# A nanobody against a DUF1844 domain-containing protein

The target is a DUF1844 domain-containing protein from unclassified Candidatus Omnitrophota.

Target sequence: MEEKKIPDIWDVNFINFINGLGLECLMALGKLENPVTKKKESDLRQARYVIDTLDMLREKTKGNLAEDEQKILDEMLVYLKMLFVEVNQEGKDTTND

Starting nanobody, numbered sequentially along the chain: QVQLVESGGGLVQAGGSLRLSCAASGSSFSIKIMGWYRQAPGKQRELVAAIYSPRRISYADSVKGRFTISRDNAKNTVYLQMNSLKPGDTAVYYCNLKRYGIDDEEDYWGQGTQVTVSS

Computed backbone of the complex, before any changes:
Amino acid sequence: MEEKKIPDIWDVNFINFINGLGLECLMALGKLENPVTKKKESDLRQARYVIDTLDMLREKTKGNLAEDEQKILDEMLVYLKMLFVEVNQEGKDTTND
Amino acid sequence: QVQLVESGGGLVQAGGSLRLSCAASGSSFSIKIMGWYRQAPGKQRELVAAIYSPRRISYADSVKGRFTISRDNAKNTVYLQMNSLKPGDTAVYYCNLKRYGIDDEEDYWGQGTQVTVSS
């Protein structure tokens, strides 16, 4: 039997929510094209804000996440923080021209 | 390893509707974008729709207002509702998953499902 109801595009759950934040952070780091403007643009203040938001969520949810939820959030934070450092260093090296 | 399985294609008259489904399986816990591409005979594969977040969805201009992408995280499944189909929508439709993580950026594709729109 095929799926009888197509889920709403506003399906709210924790993994879906943090995945959206991760993608927003990638856009702010200039690593992902903004699907509206069709351009890659950096905004390091926005990227920091999203990373800090994810850190706050990790603290507020401590002990309350399913195993896969916790793993996804942890991996996301490691990845985004590493990428933030990389992009921040590149911007510092190139903007002084 | 991620595997993508499409379903829901078929033959439909112009003006009709189809719903495509793509189920993802495998151990992937990184940031990801899921979407649909299509390829008509003799043409390059083109983006149809990709879902980034509820407020950040990309559609090809040719399908805006007719196609709707959505997802069901509980089933790790993405859907493409295709309404007001035209003969020009005839193509093989592929599910795509782009994964972003520490190890690498990976791009996964399903086997494709044929959509044929008759006039």
């Amino acid at each position: 039997m095929e799926e009888k109801k197509i889920p709403d595009i506003w399906d709210v759950n924790f993994i879906n929510f943090i995945n959206g934040l991760g993608l927003e952070c990638l856009m702010a780091l200039g690593k992902l094209e903004n699907p509206v403007t069709k351009k890659k643009e950096s905004d390091l203040r926005q990227a920091r804000y999203v990373i800090d938001t994810l850190d706050m969520l990790r603290e507020k949810t401590k002990g309350n996440l399913a195993e896969d939820e916790q793993k996804i959030l942890d991996e996301m934070l490691v990845y985004l923080k590493m990428l933030f450092v990389e992009v921040n260093q590149e911007g510092k090296d190139t903007t002084n021209d | 390893q991620v595997q993508l399985v499409e379903s829901g294609g078929g033959l439909v008259q112009a003006g009709g509707s189809l719903r495509l489904s793509c189920a993802a399986s495998g151990s992937s816990f990184s940031i990801k974008i899921m979407g649909w591409y299509r390829q008509a005979p003799g043409k390059q594969r083109e983006l149809v729709a990709a879902i980034y977040s509820p407020r950040r969805i990309s559609y090809a201009d040719s399908v805006k207002g007719r196609f709707t992408i959505s997802r069901d995280n509980a089933k790790n499944t993405v859907y493409l509702q295709m309404n007001s189909l035209k003969p020009g929508d005839t193509a093989v439709y592929y599910c795509n998953l782009k994964r972003y993580g520490i190890d690498d950026e990976e791009d996964y594709w399903g086997q494709g499902t044929q959509v044929t729109v008759s006039s």

Every structure and binding outcome here comes from computational prediction, and none has been measured.

## The three CDR loops

Does G101Y, in the binder's CDR3, improve the fit with the target?

Prediction: No, binding worsens against the starting design, our baseline. Gly101 only grazes the target's Tyr79, and with tyrosine in its place the nanobody has no reliable modelled position on the target. The loop may need glycine's small size or its backbone freedom.

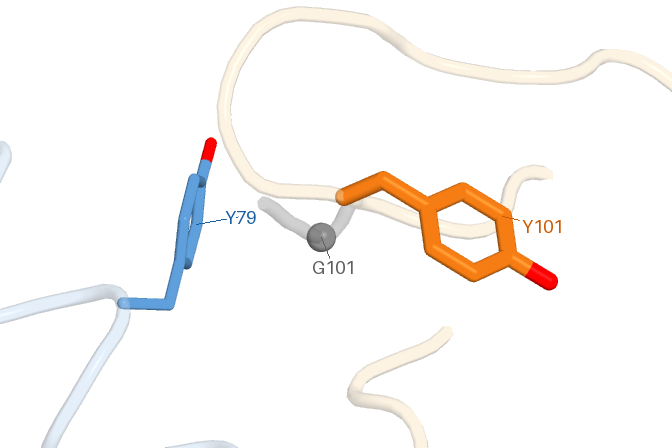
G101Y overlaid on the baseline pose near target Tyr79, with the old residue in gray, the new side chain in orange and the target in blue. Only one of the repeated predictions is pictured each time, with dashes for its possible hydrogen bonds; a bond that most other predictions lack is treated as absent in the text.

Suppose we can afford only mutants expected to bind better. Does Y52H, in CDR2, qualify?

Prediction: It doesn't; binding goes down. The binder's Tyr52 rests against target Pro35, whereas the histidine mutant cannot be placed with confidence. Aromatic rings pair well with proline, and the smaller, more polar histidine probably offers a poorer surface.

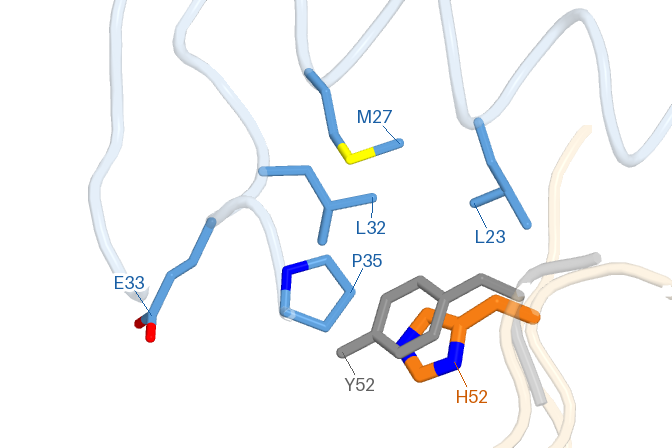
Y52H among target Leu23, Met27, Leu32, Glu33 and Pro35.

Does I33N, in CDR1, weaken the modelled binding?

Prediction: Yes, it is weaker. The binder's Ile33 lies against target Leu23 and Leu32, and no convincing complex emerges with asparagine. The two side chains are similar in size, so polarity is the likely problem: leucine side chains offer an amide no hydrogen bonds.

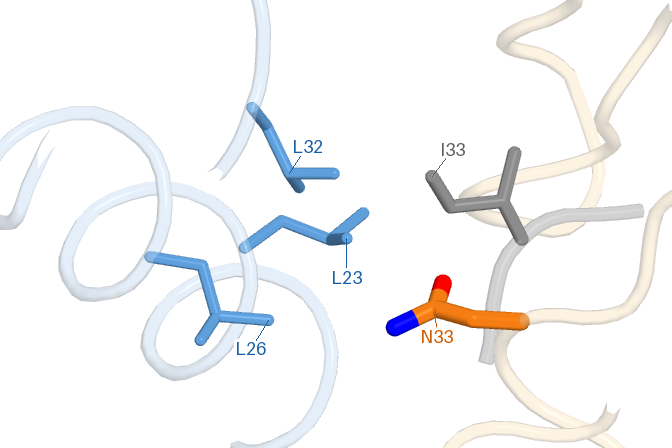
I33N beside target Leu23, Leu26 and Leu32.

Does I33V, at the same position, make the surfaces more complementary?

Prediction: No, binding is about unchanged, and Ile33 stays. Valine keeps the contact with target Leu23 but loses Leu32. Elsewhere, binder Phe29 leaves target Ile72, and binder Arg71 loses its hydrogen bond to target Asn16. These losses seem to cost little, suggesting that nonpolar contact with Leu23 is the main job of position 33.

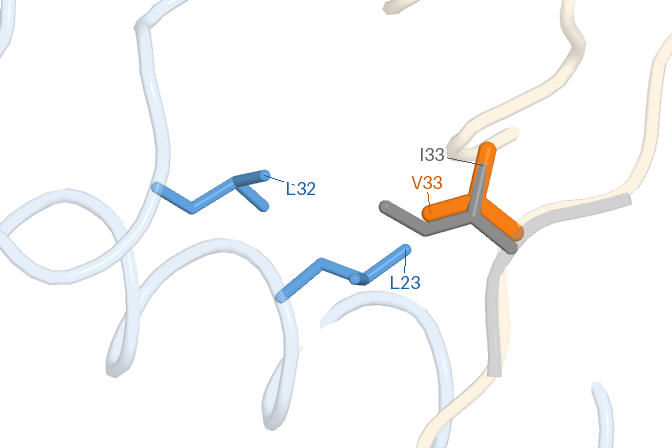
I33V with target Leu23 and Leu32.

Would I31R, also in CDR1, earn a place in our budget?

Prediction: It wouldn't; binding drops sharply. The binder's Ile31 nestles among target Gly22, Leu23, Leu26, Met76, Tyr79 and Leu80, a hydrophobic pocket formed by helices. The arginine mutant has no dependable pose, plausibly because this pocket cannot accommodate a long, charged side chain.

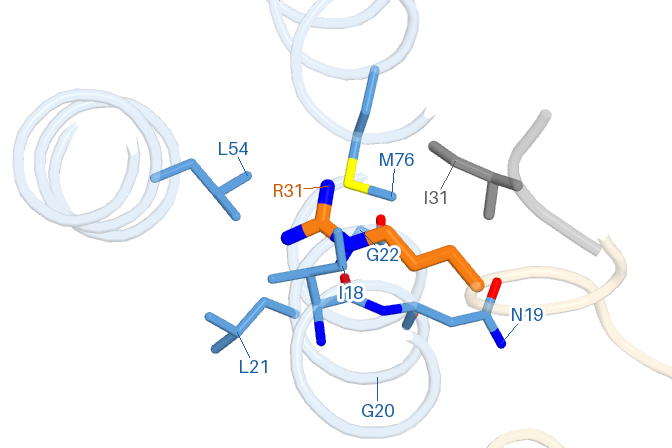
I31R superimposed on the baseline pose, with target residues including Asn19, Gly22, Leu54 and Met76.

Does S58K, in CDR2, cost the nanobody predicted affinity?

Prediction: Yes, a great deal. The binder's Ser58 makes only glancing contact with target Pro35 and Lys38, and the lysine mutant yields no trustworthy complex. A reasonable inference is that the new positive charge is repelled by Lys38.

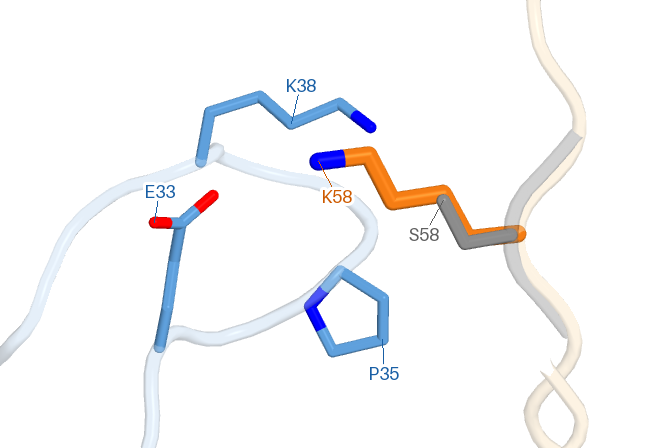
S58K laid over the baseline pose near target Glu33, Pro35 and Lys38.

## CDR3 and the target's Tyr79

Does Y100K give a better match to the target?

Prediction: No, binding worsens. The ring of binder Tyr100 presses against target Leu26, Leu32 and Tyr79, while the lysine mutant's placement is uncertain. A flexible chain with a charged tip is probably a poor stand-in for a flat ring on this nonpolar patch.

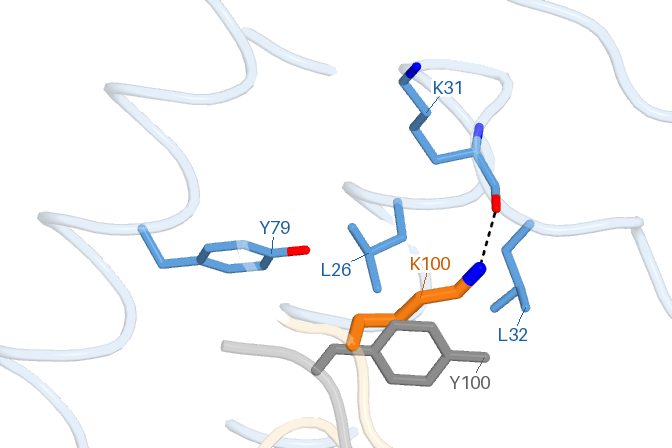
Y100K with target Leu26, Lys31, Leu32 and Tyr79.

If we pay only for predicted gains, does G101F qualify?

Prediction: It doesn't; binding falls. The baseline's Gly101 brushes target Tyr79, but phenylalanine gives no reliable arrangement in which to look for ring stacking. Since it fares like tyrosine, the hydroxyl is unlikely to explain the earlier result.

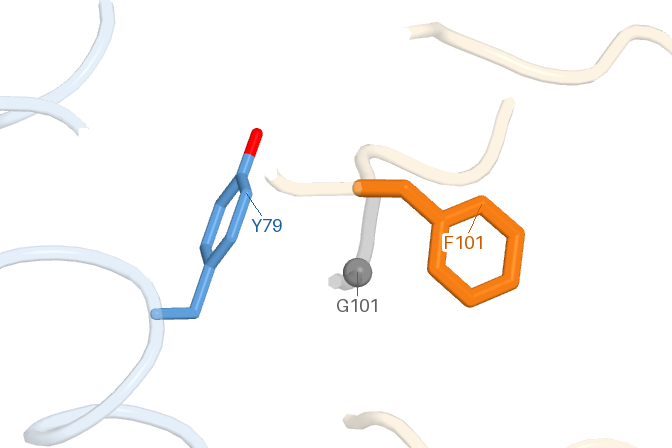
G101F next to target Tyr79.

Is G101E expected to make a weaker binder?

Prediction: Yes, weaker. The light touch on target Tyr79 again gives way to an uncertain complex. With both aromatic and acidic replacements disfavored, the simplest reading is that the binder needs glycine here, perhaps to let CDR3 turn.

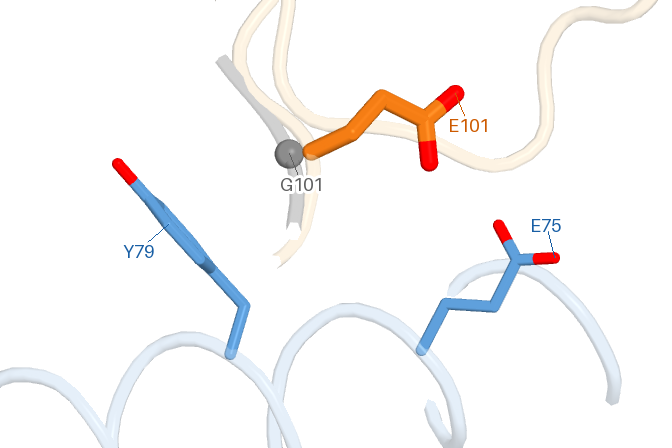
G101E overlaid on the baseline pose beside target Glu75 and Tyr79.

## The target's Pro35 loop and nearby helices

Does R56L, in CDR2, improve complementarity?

Prediction: Yes, binding improves, and this mutant becomes the baseline. The binder's Arg56 contacts target Glu24 and Met27, with a salt bridge to Glu24 and a hydrogen bond to Asn34. Leucine trades all of that for packing against target Pro35, and binder Asn73 also loses contact with target Asn16. The contacts alone do not explain the gain, though arginine's polar bonds may barely repay the cost of shedding water and holding a long side chain still.

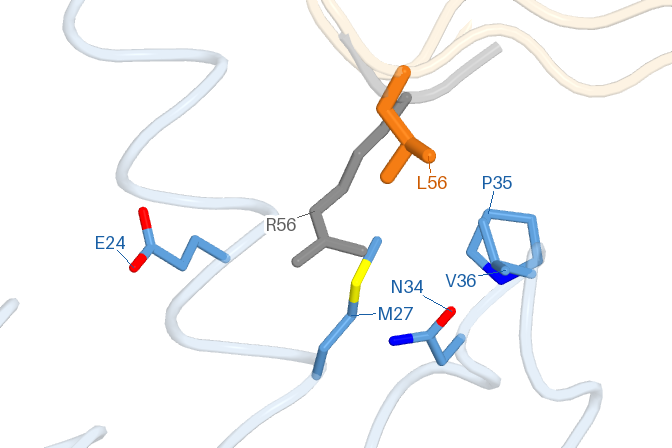
R56L among target Glu24, Met27, Asn34, Pro35 and Val36.

With Leu56 in place, is Y100Q in CDR3 worth funding?

Prediction: It isn't; binding goes far down. In this baseline, binder Tyr100 leans on target Leu26 and Tyr79, and glutamine leaves no credible bound pose. Its amide can form hydrogen bonds but presumably cannot replace the ring's broad nonpolar face.

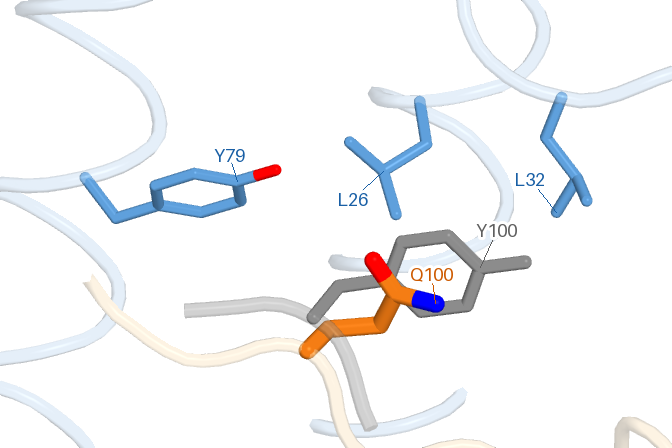
Y100Q superimposed on the baseline pose with target Leu26, Leu32 and Tyr79.

Does F29Y, in CDR1, lower the computed affinity?

Prediction: No, binding is essentially unchanged, and the baseline keeps Phe29. That residue now touches target Ile72 and Glu75. Tyrosine retains both and adds target Lys71, while binder Asn73 regains its contact with target Asn16. Extra contacts need not mean better predicted binding.

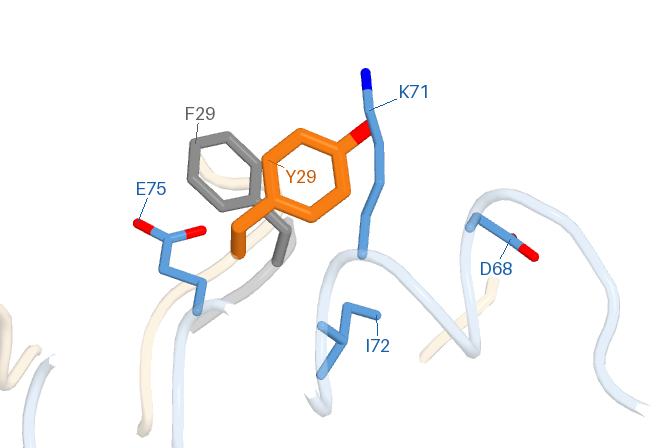
F29Y beside target Asp68, Lys71, Ile72 and Glu75.

Does S58E, in CDR2, suit the target better?

Prediction: Yes, binding improves, making R56L+S58E the baseline. Where serine only skims target Pro35, glutamate packs against it and forms a salt bridge with target Lys38. Recall that lysine at this binder position is strongly disfavored. Opposite charges giving opposite outcomes suggests that Lys38 sets the preference.

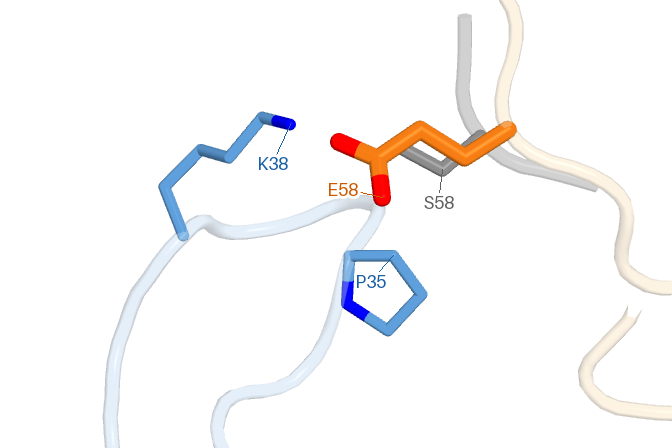
S58E with target Pro35 and Lys38.

## The patch around target Leu23, Leu26 and Tyr79

Does Y100V, in CDR3, meet our rule of buying only predicted improvements?

Prediction: It doesn't; binding falls steeply. The binder's Tyr100 covers target Leu26 and Tyr79, but the valine mutant cannot be reliably positioned. Being hydrophobic is apparently not enough, and a short, branched side chain probably lacks the necessary reach.

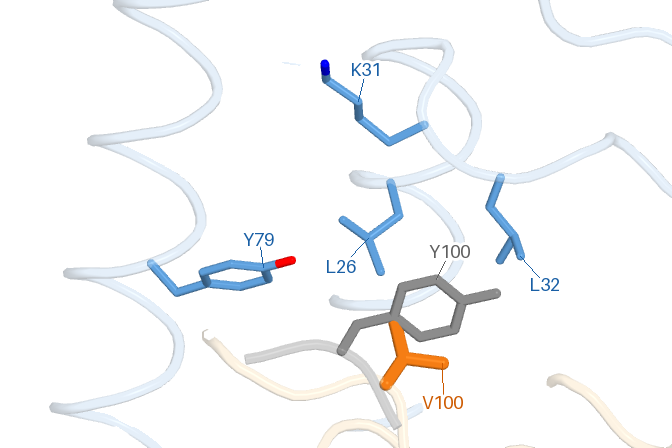
Y100V near target Leu26, Lys31, Leu32 and Tyr79.

Does I33L, in CDR1, loosen the nanobody's modelled hold?

Prediction: No, it strengthens it, and the substitution joins the baseline. Isoleucine contacts target Leu23 and Leu32, whereas leucine contacts only Leu23, so the contacts do not account for the improvement. Moving the branch point farther from the backbone may let the side chain sit more comfortably.

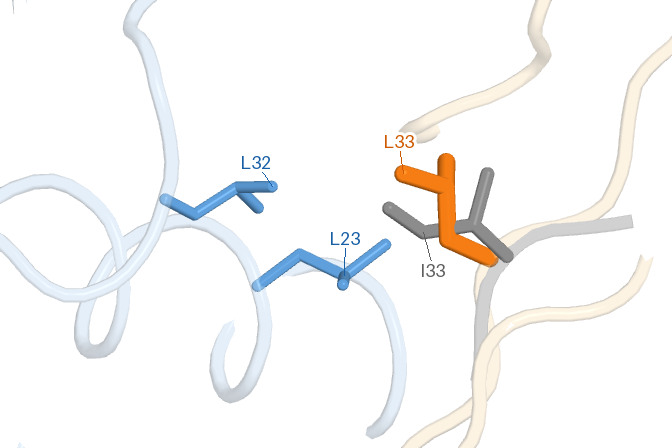
I33L beside target Leu23 and Leu32.

Does I31S, in the same loop, improve the fit?

Prediction: No, binding becomes much worse. The binder's Ile31 still occupies the pocket lined by target Gly22, Leu23, Leu26, Met76, Tyr79 and Leu80, and serine gives no convincing complex. A small polar residue fares as badly as a large charged one, which points to a need for nonpolar filling.

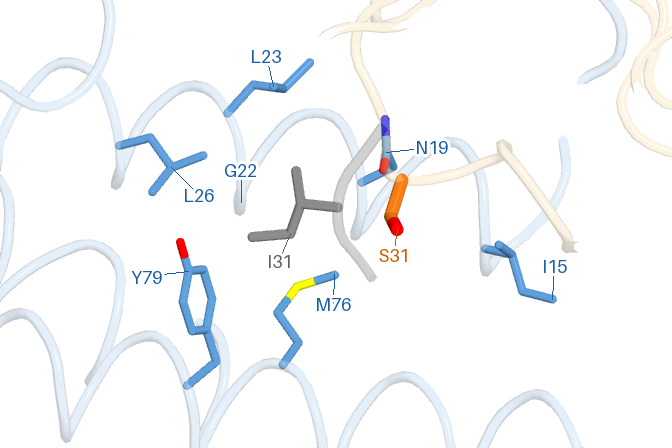
I31S laid over the baseline pose, with target residues including Gly22, Leu23, Leu26, Met76 and Tyr79.

Should any of our budget go to Y100S, in CDR3?

Prediction: No, binding goes down by a wide margin. Ser100 forms a backbone hydrogen bond with target Tyr79, but the ring's packing against target Leu26 and Tyr79 is gone. The new bond appears to be poor compensation for that buried surface.

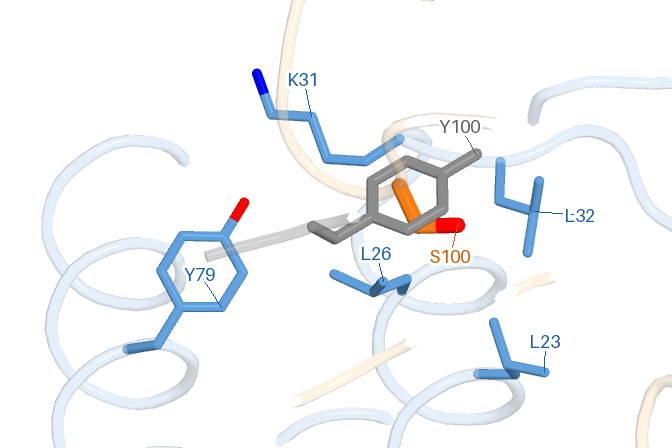
Y100S among target Leu23, Leu26, Lys31, Leu32 and Tyr79.

Is Y100F predicted to weaken binding?

Prediction: No, binding stays about level, and the baseline retains Tyr100. Phenylalanine preserves the contacts with target Leu26 and Tyr79 and also reaches Leu23 and Leu32. Set beside lysine, glutamine, valine and serine, it suggests that the aromatic ring matters and the hydroxyl is dispensable.

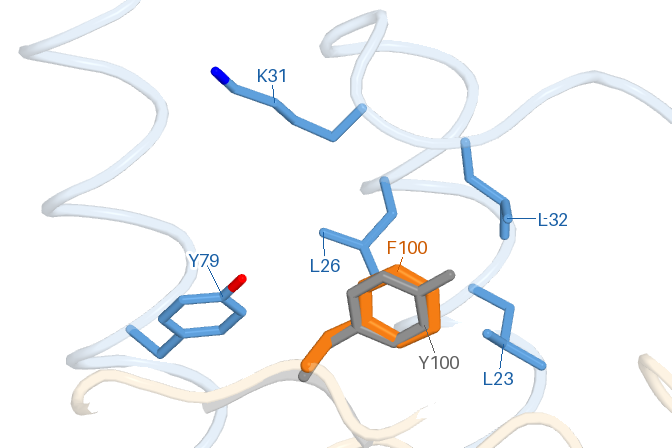
Y100F among target Leu23, Leu26, Lys31, Leu32 and Tyr79.

## CDR2 and the target's Lys38

Does E58L make the interface more complementary?

Prediction: No, binding worsens greatly, so Glu58 stays. Glutamate lies against target Pro35 and pairs with target Lys38, while the leucine mutant has no dependable pose. Leucine could in principle pack against proline but cannot form a salt bridge, which again implicates the negative charge.

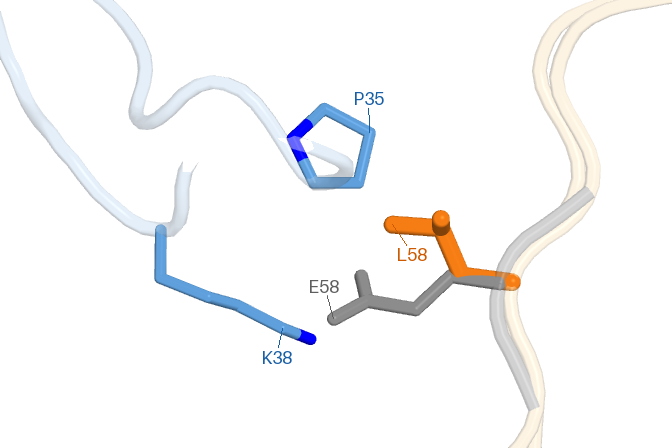
E58L overlaid on the baseline pose near target Pro35 and Lys38.

## The whole interface

The best design is R56L+S58E+I33L. It is predicted to bind far better than the starting nanobody, with moderate confidence in the modelled interface.

Final sequence: QVQLVESGGGLVQAGGSLRLSCAASGSSFSIKLMGWYRQAPGKQRELVAAIYSPRLIEYADSVKGRFTISRDNAKNTVYLQMNSLKPGDTAVYYCNLKRYGIDDEEDYWGQGTQVTVSS

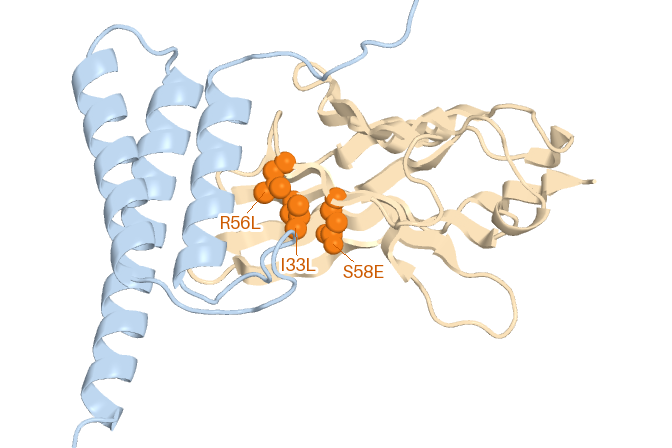
The final complex, with the target in pale blue, the binder in pale orange and the side chains changed by R56L+S58E+I33L as orange spheres.

So what does this target want from a binder? On its helices, the predictions favor nonpolar side chains of the appropriate shape. Binder Ile31 fills the pocket, and an aromatic ring at binder position 100, tyrosine or phenylalanine, covers target Leu26 and Tyr79. An aliphatic residue at binder position 33 meets target Leu23, with leucine the best of those tried.

At the target's loop, they favor surrounding Pro35 with binder Tyr52 and Leu56, and pairing target Lys38 with binder Glu58. The final model also places binder Ile102 against target Val78 and Tyr79, and binder Glu105 in a salt bridge with target Lys31, though no mutant tests either. Binder position 29 accepts phenylalanine or tyrosine.

The predictions argue against polar or charged residues at binder positions 31 and 33, histidine at 52, lysine or leucine at 58, losing the ring at 100, and replacing Gly101. Overall, they favor a closely fitted hydrophobic center with a negative charge beside it, facing the target's Lys38.